The target is the ribonuclease P protein component from a Planctomycetota bacterium.

Target sequence: MHEYVADNKLRKEEKLLTRAQFDVVFKGGRSAGNKRLVVHCIENQLGHPRLGLVVSTRFGNAVERNRFKRRIREVFRTHKSDIGSHDVVVLPSKRPESRTSTFDELGESLMKLIQKLASSDVQPT

Starting binder sequence: SSADELSEERLIAIVWYLIGKMRELVRELRARKGGDEDSELSEDEIVRAFTGIRSNLNFLFEVFFPDEPRVAEAERIVRELDDEFRRVLRQ

This is the structural model for those sequences.
Amino acid sequence: MHEYVADNKLRKEEKLLTRAQFDVVFKGGRSAGNKRLVVHCIENQLGHPRLGLVVSTRFGNAVERNRFKRRIREVFRTHKSDIGSHDVVVLPSKRPESRTSTFDELGESLMKLIQKLASSDVQPT
Amino acid sequence: SSADELSEERLIAIVWYLIGKMRELVRELRARKGGDEDSELSEDEIVRAFTGIRSNLNFLFEVFFPDEPRVAEAERIVRELDDEFRRVLRQ
């Protein structure tokens, strides 16, 4: 018996890939944040969510930046149905808690922020 | 590959784009309060747009490190525009 083990990467269609896609979220979307994360979010028409990550080189070295990205991707991948049809950009806060928090703390922060933004679905455009 | 690195220069450009939109909304509100009915936006639409942009900027400021000299200037300008918007709204 072979059990499929999904990797921690997102499928191509689940990623924001272009500058223009990020711009749409930042210029037209809504945002929320806490001491750990900032999230920008806009509804899409795809029937599934997409994730973009923006991590400054000032956040940490390559190992630290990649660890943050992997943790956020894992939370996103395991909660896609809760996110729904939204494009979501996640950034670490400048505050130390973006680096010092546990996986569970980051995951809880991310999903609370996304849920807050997704439940407020009226978009000024 | 993944587009997981958006430059700080691009985020700054987005900040200035949003500040420009705030200035436009202050001008629209001022014109409307002065009796000019050329605007296609209602007062409520102007307030919602301004509040949304203000919120986006507040959260974008939370991602810049303190040694970014443009953050303090942009934050000051946003506060001044917010203060001006509130004064005009109360007229």

All structures and binding outcomes here are computed predictions, not measurements.

## Candidate 1: F65W

F65W enlarges a binder loop residue that rests against target Arg58 and Phe59. Predicted affinity falls below that of the starting design, which remains the running best. Tryptophan keeps both contacts, but binder Glu68 loses its salt bridge to target Arg58, so the larger ring may disturb the loop.

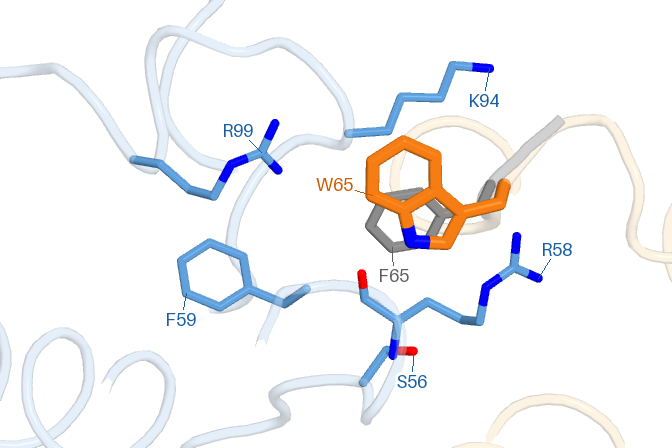
F65W beside target Arg58 and Phe59, with the old side chain gray, the new one orange and target residues blue. Each close-up shows one of several predicted models, with close polar atoms joined by dashes; the discussion ignores those that don't recur across predictions.

## Candidate 2: L11S/L18Y/N56A/E62R

Binder Leu11 packs against target Phe26 and Leu91, and Leu18 grazes the surface. Binder Asn56 hydrogen-bonds to target Gly29 and Ser31, while Glu62 pairs with target Arg95. Together, these swaps sharply decrease predicted affinity. No reliable pose emerges, but lost packing, lost hydrogen bonds and charge repulsion are all plausible causes.

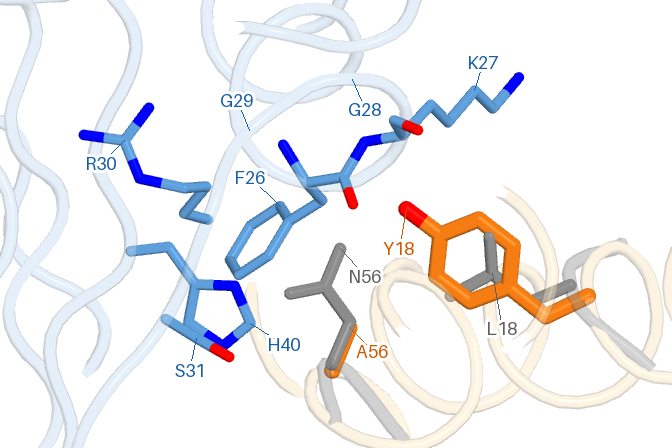
N56A and L18Y overlaid on the earlier pose, near target Phe26, Gly29 and Ser31.

## Candidate 3: E5M/Y17E/N56Q/F65Q

Binder Asn56 and Phe65 change again, along with Glu5, which pairs with target Lys69, and Tyr17, which leans on target Lys27. The predicted result is a large setback, and the binder cannot be confidently placed. Glutamine may be too long for Asn56's hydrogen bonds, though no swap can be singled out.

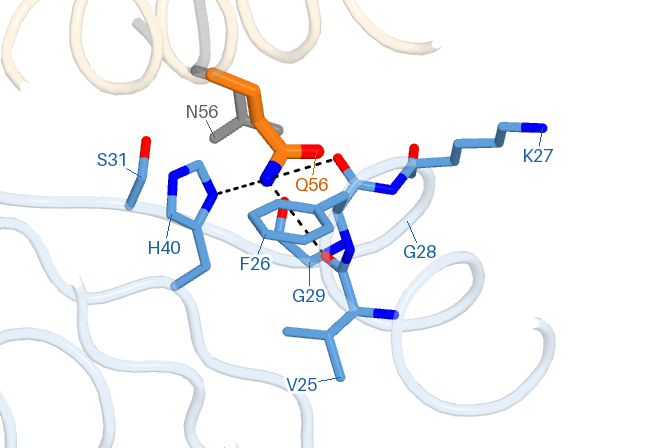
N56Q near target Phe26, Gly29 and Ser31.

## Candidate 4: S1V

S1V replaces the binder's first residue, which has no stable target contact. The variant is predicted to bind about equally and is not kept. Valine finds no partner either. Binder Glu68 again loses its salt bridge, so that loss alone probably does not explain F65W.

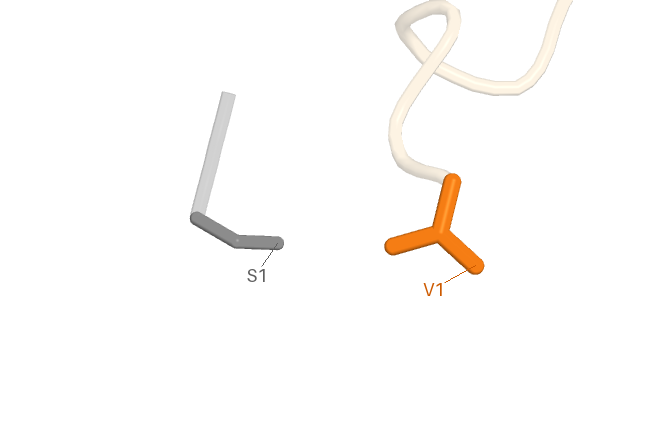
S1V, with the old binder overlaid on the new pose and no target residue nearby.

## Candidate 5: A3I/F59Q

Binder Ala3 touches target Leu17 and Phe22, and binder Phe59 lies along the target strand from Ser31 to Gly33. The A3I/F59Q variant is modelled as the stronger binder and becomes the running best.

Ile3 additionally reaches target Thr18 and Arg19, Gln59 hydrogen-bonds to the backbone of target Gly33, and binder Asp4 gains a backbone bond to target Val55. Either broader packing or a polar partner for the strand could explain the gain.

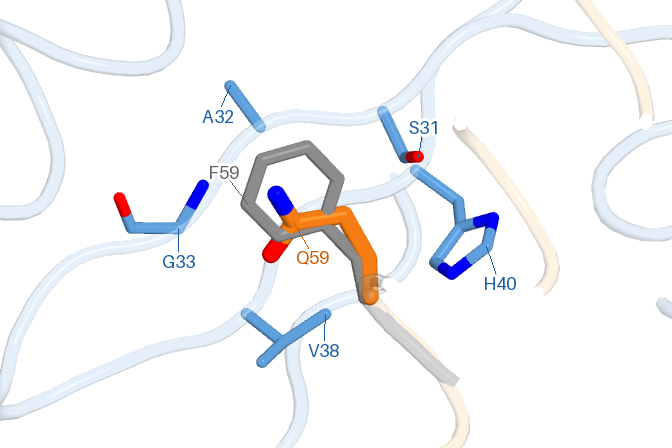
F59Q beside target Ser31, Ala32 and Gly33.

## Candidate 6: R10Y

Arg10, on the binder's first helix, forms a salt bridge with target Asp23 but also lies against the positive target Arg19. With R10Y, predicted affinity improves greatly, and the swap is carried forward.

Tyrosine packs against target Arg19, Phe22 and Phe26 and hydrogen-bonds to both the side chain and backbone of Asp23. It likely helps by removing charge repulsion and covering an aromatic patch while preserving a polar link.

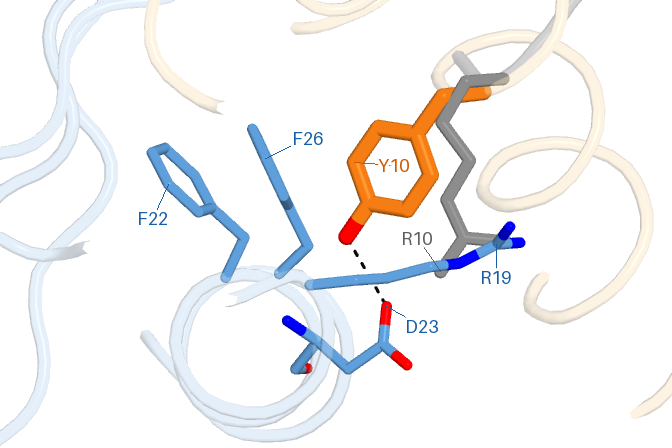
R10Y among target Arg19, Phe22, Asp23 and Phe26.

## Candidate 7: S7A/E8D/F64L/L81A

Binder Glu8 hydrogen-bonds to target Ser56, and Phe64 brushes target Lys94. Binder Ser7 and Leu81 have no lasting target contacts. The combined change increases predicted affinity and gives a new running best.

Ala7 now packs against target Ser56, Asp8 keeps the hydrogen bond, and binder Phe61 gains a backbone hydrogen bond to target Lys94. Leu64 and Ala81 add no contacts. A closer fit around Ser56 is plausible, but the credit cannot be divided.

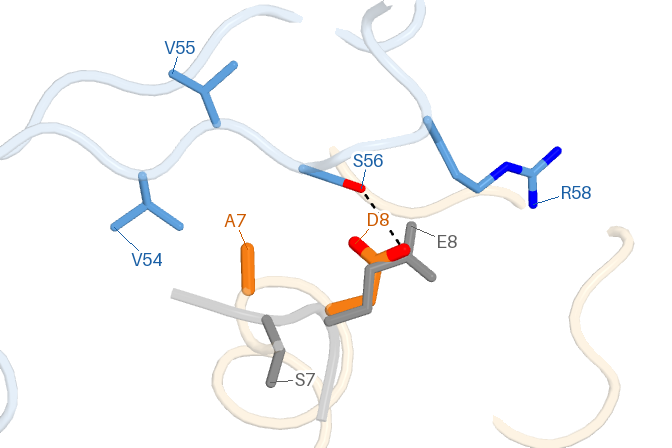
E8D and S7A near target Ser56 and Arg58.

## Candidate 8: E5D/E62Q/L64K/F65A

Binder Glu5 now touches target Thr57, and Glu62 pairs with target Arg95. In the binder's loop, Leu64 grazes target Lys94, while Phe65 rests on target Arg58 and Lys94. The prediction for these swaps is a setback.

Lys64 gains contacts, but Asp5 and Ala65 largely let go, and binder Gln62 and Asp67 make no salt bridges. A more positive binder may suit this basic patch poorly.

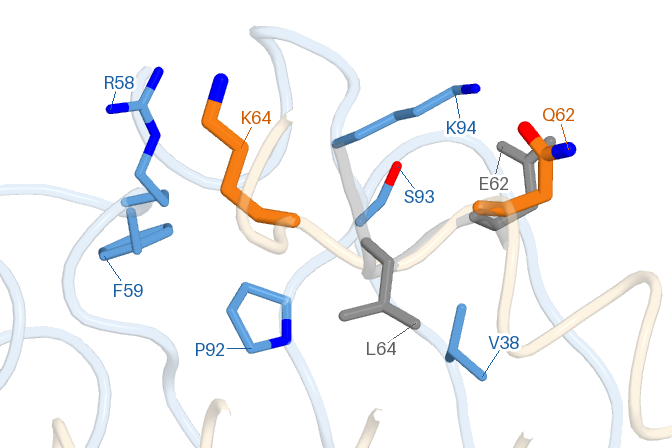
L64K and E62Q near target Arg58, Pro92 and Lys94, with the old binder overlaid on the new pose.

## Candidate 9: S2D/Y17F

Binder Ser2 has no steady partner, while Tyr17 lies against target Lys27. The S2D/Y17F variant is expected to bind about equally and is set aside. Asp2 remains free and Phe17 keeps the contact, suggesting that the hydroxyl is dispensable.

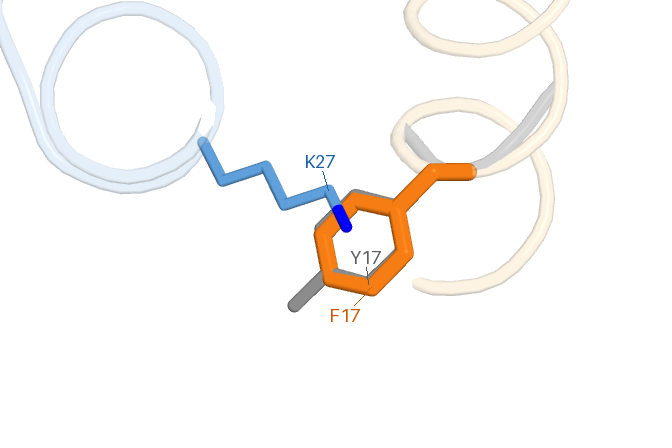
Y17F beside target Lys27.

## Candidate 10: S2D/I53H

Neither binder Ser2 nor Ile53, on the second helix, consistently touches the target. Built from the running best, S2D/I53H is modelled as neither stronger nor weaker and is not kept. His53 reaches target Pro124, but this chain end may be too mobile to offer much grip.

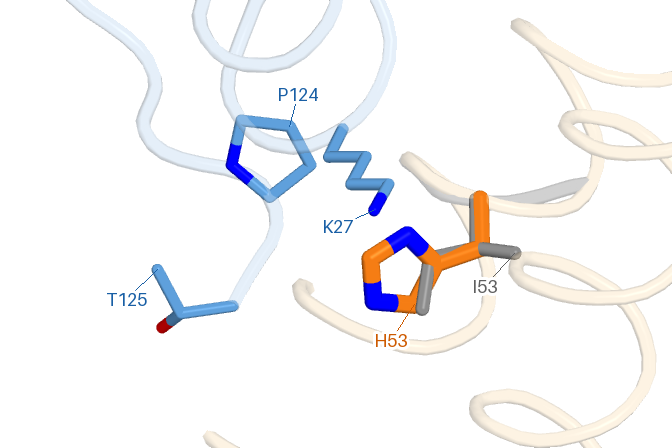
I53H near target Lys27, Pro124 and Thr125.

## Candidate 11: F61Q

Binder Phe61 hydrogen-bonds through its backbone to target Lys94. With F61Q, predicted affinity is retained, and the running best stands. Glutamine makes the same bond, which probably explains the tolerance: a backbone contact needs no particular side chain.

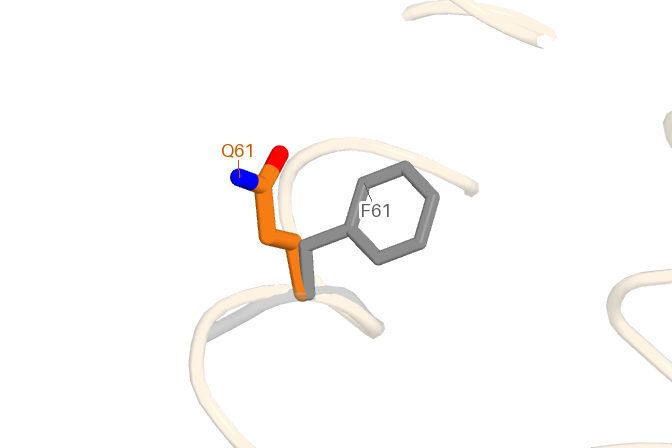
F61Q, with no target residue close enough to draw.

## Candidate 12: D8Q/L11F/N56L/F61Q

Binder Asp8 bonds to target Ser56, Asn56 to target Gly29 and Ser31, and Phe61 to target Lys94. Binder Leu11 nestles among target Phe26, Val54 and Leu91. Swapping all four greatly decreases predicted affinity and leaves no trustworthy pose.

Leucine's side chain cannot replace Asn56's hydrogen bonds. Candidates 2 and 3 also replace this asparagine and lose their poses, which implicates it without isolating it.

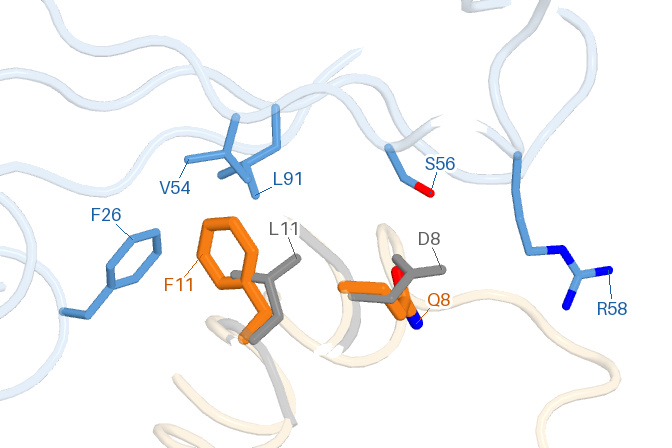
L11F and D8Q overlaid on the earlier pose, near target Phe26, Ser56 and Leu91.

## Candidate 13: S2D/F65P

Binder Ser2 is unengaged, while Phe65 contacts target Arg58 and Lys94. S2D/F65P is computed to be a neutral change and is not adopted. Pro65 still touches target Arg58, whose salt bridge passes from binder Asp67 to Asp8. That rearrangement may help the loop manage without an aromatic ring.

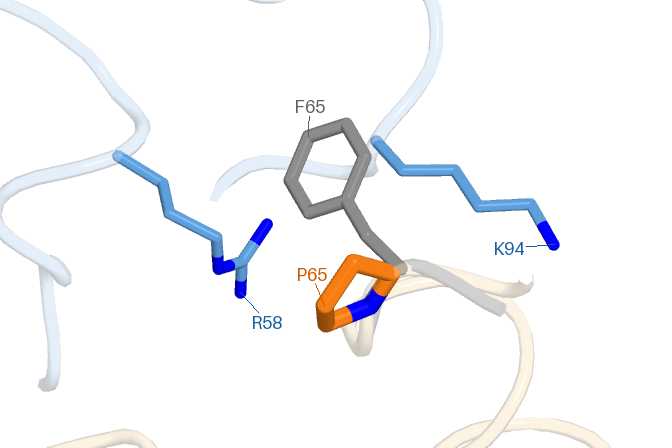
F65P beside target Arg58 and Lys94.

## Candidate 14: Y17F

Y17F alone removes the hydroxyl from the binder ring lying on target Lys27. Predicted binding is about equal, so tyrosine stays. Phenylalanine preserves the packing, presumably against lysine's hydrocarbon stem.

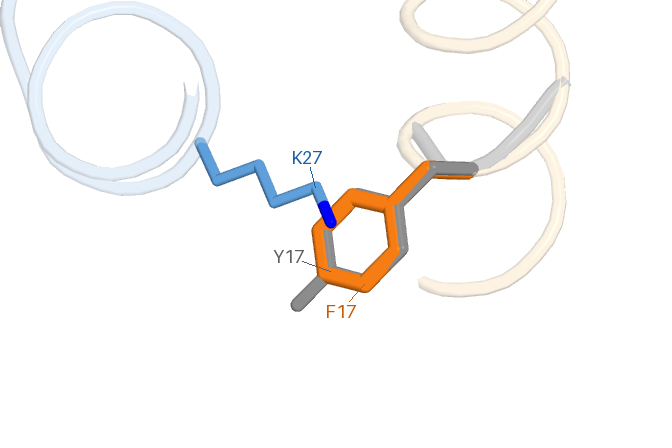
Y17F next to target Lys27.

## Candidate 15: E5Q/L11F/E62A/L64M

Binder Glu5 touches target Thr57, Leu11 sits in the hydrophobic patch, Glu62 links to target Lys94 and Arg95, and Leu64 skims Lys94. Compared with the running best, this variant is modelled as the weaker binder.

Phe11 keeps leucine's partners, but Ala62 loses both the backbone bond and the salt bridge. Binder Asp4 and Asp8 also lose their links to target Arg65 and Ser56, respectively. The bulkier Phe11 may shift the helix, although the other swaps could contribute.

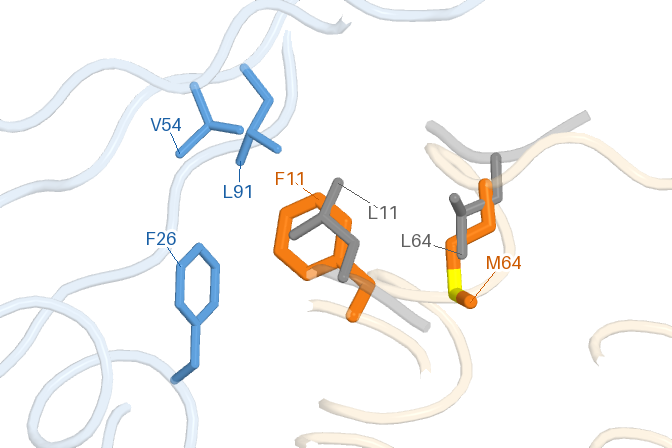
L11F and L64M, with target Phe26, Val54 and Leu91.

## Candidate 16: D4E/D8W/L11V/F61D

Binder Asp4 pairs with target Arg65 and Lys69, Asp8 bonds to target Ser56, Leu11 covers the hydrophobic patch, and Phe61 bonds to target Lys94. With these swaps, predicted affinity diminishes.

Glu4 loses the salt bridges, Trp8 trades a hydrogen bond for packing, and Val11 scarcely reaches the target. These losses seem to outweigh gains such as Asp61's salt bridge to target Lys94.

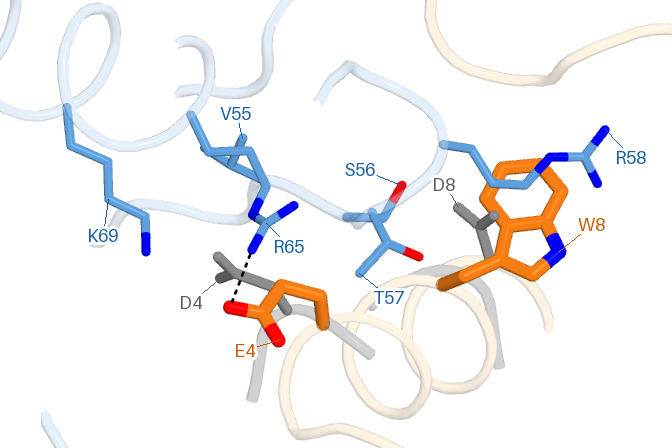
D4E and D8W near target Ser56, Arg58, Arg65 and Lys69.

## Candidate 17: L60P

Leu60, in the binder's second helix, packs against target Phe26 and His40. The L60P change decreases predicted affinity. Proline loses both contacts, and binder Leu11 and Asn56 also lose some packing. It probably leaves a gap and, lacking a backbone amide hydrogen, may distort the helix.

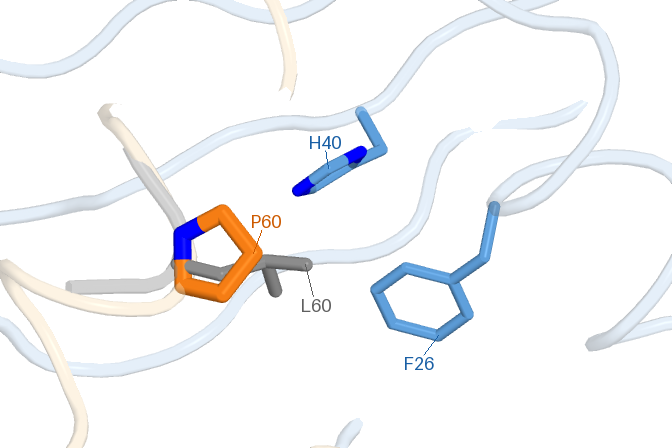
L60P beside target Phe26 and His40.

## Candidate 18: E62L

Binder Glu62 makes a salt bridge with target Arg95 and a backbone bond with target Lys94. E62L is predicted to be neutral and is not kept. Leucine retains the backbone bond and packs against target Gly33 and Val38, perhaps offsetting the lost charge pair.

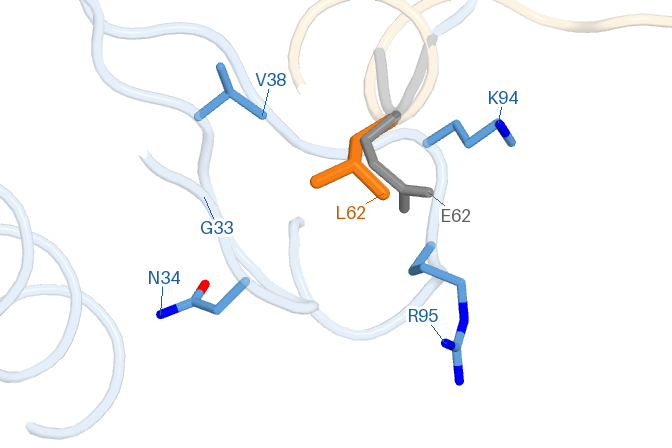
E62L near target Gly33, Val38, Lys94 and Arg95.

## What the predictions favor

The overall best is candidate 7, which carries A3I/S7A/E8D/R10Y/F59Q/F64L/L81A. Its interface is confidently modelled, and it is predicted to bind far better than the start.

Final binder sequence: SSIDELADEYLIAIVWYLIGKMRELVRELRARKGGDEDSELSEDEIVRAFTGIRSNLNQLFEVLFPDEPRVAEAERIVREADDEFRRVLRQ

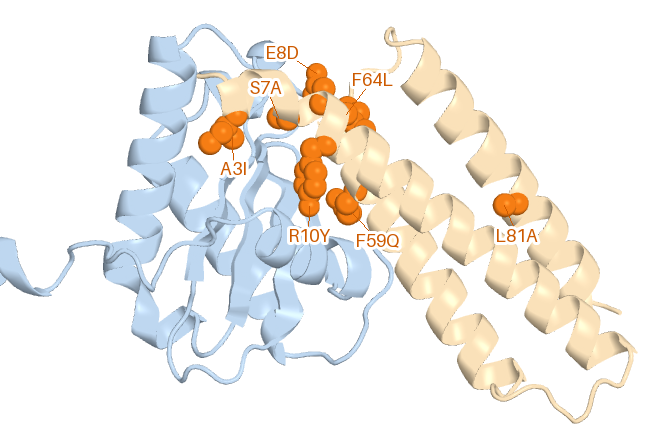
The final complex, with the target pale blue, the binder pale orange and side chains changed from the start as orange spheres.

The predictions favor hydrophobic cover around target Phe26, supplied by binder Tyr10, Leu11, Ile14 and Leu60. The clearest single gain is at position 10, where an uncharged ring with a hydroxyl can both pack and hydrogen-bond.

Around this core, they favor polar partners: binder Asn56 and Gln59 along target Gly29 to Gly33, binder Asp8 and a small Ala7 at target Ser56, and acidic binder Asp4 and Asp67 facing the target's basic residues. Evidence for these comes from modelled contacts and grouped swaps, so it is less certain. Binder positions 61 and 62 tolerate the single swaps that preserve their backbone bonds to target Lys94, and position 17 accepts either tyrosine or phenylalanine.

In the binder, the predictions argue against arginine at 10, proline at 60 and tryptophan at 65. More tentatively, they disfavor replacing Asn56, resizing Leu11 or adding positive charge near target Arg58, Lys94 and Arg95.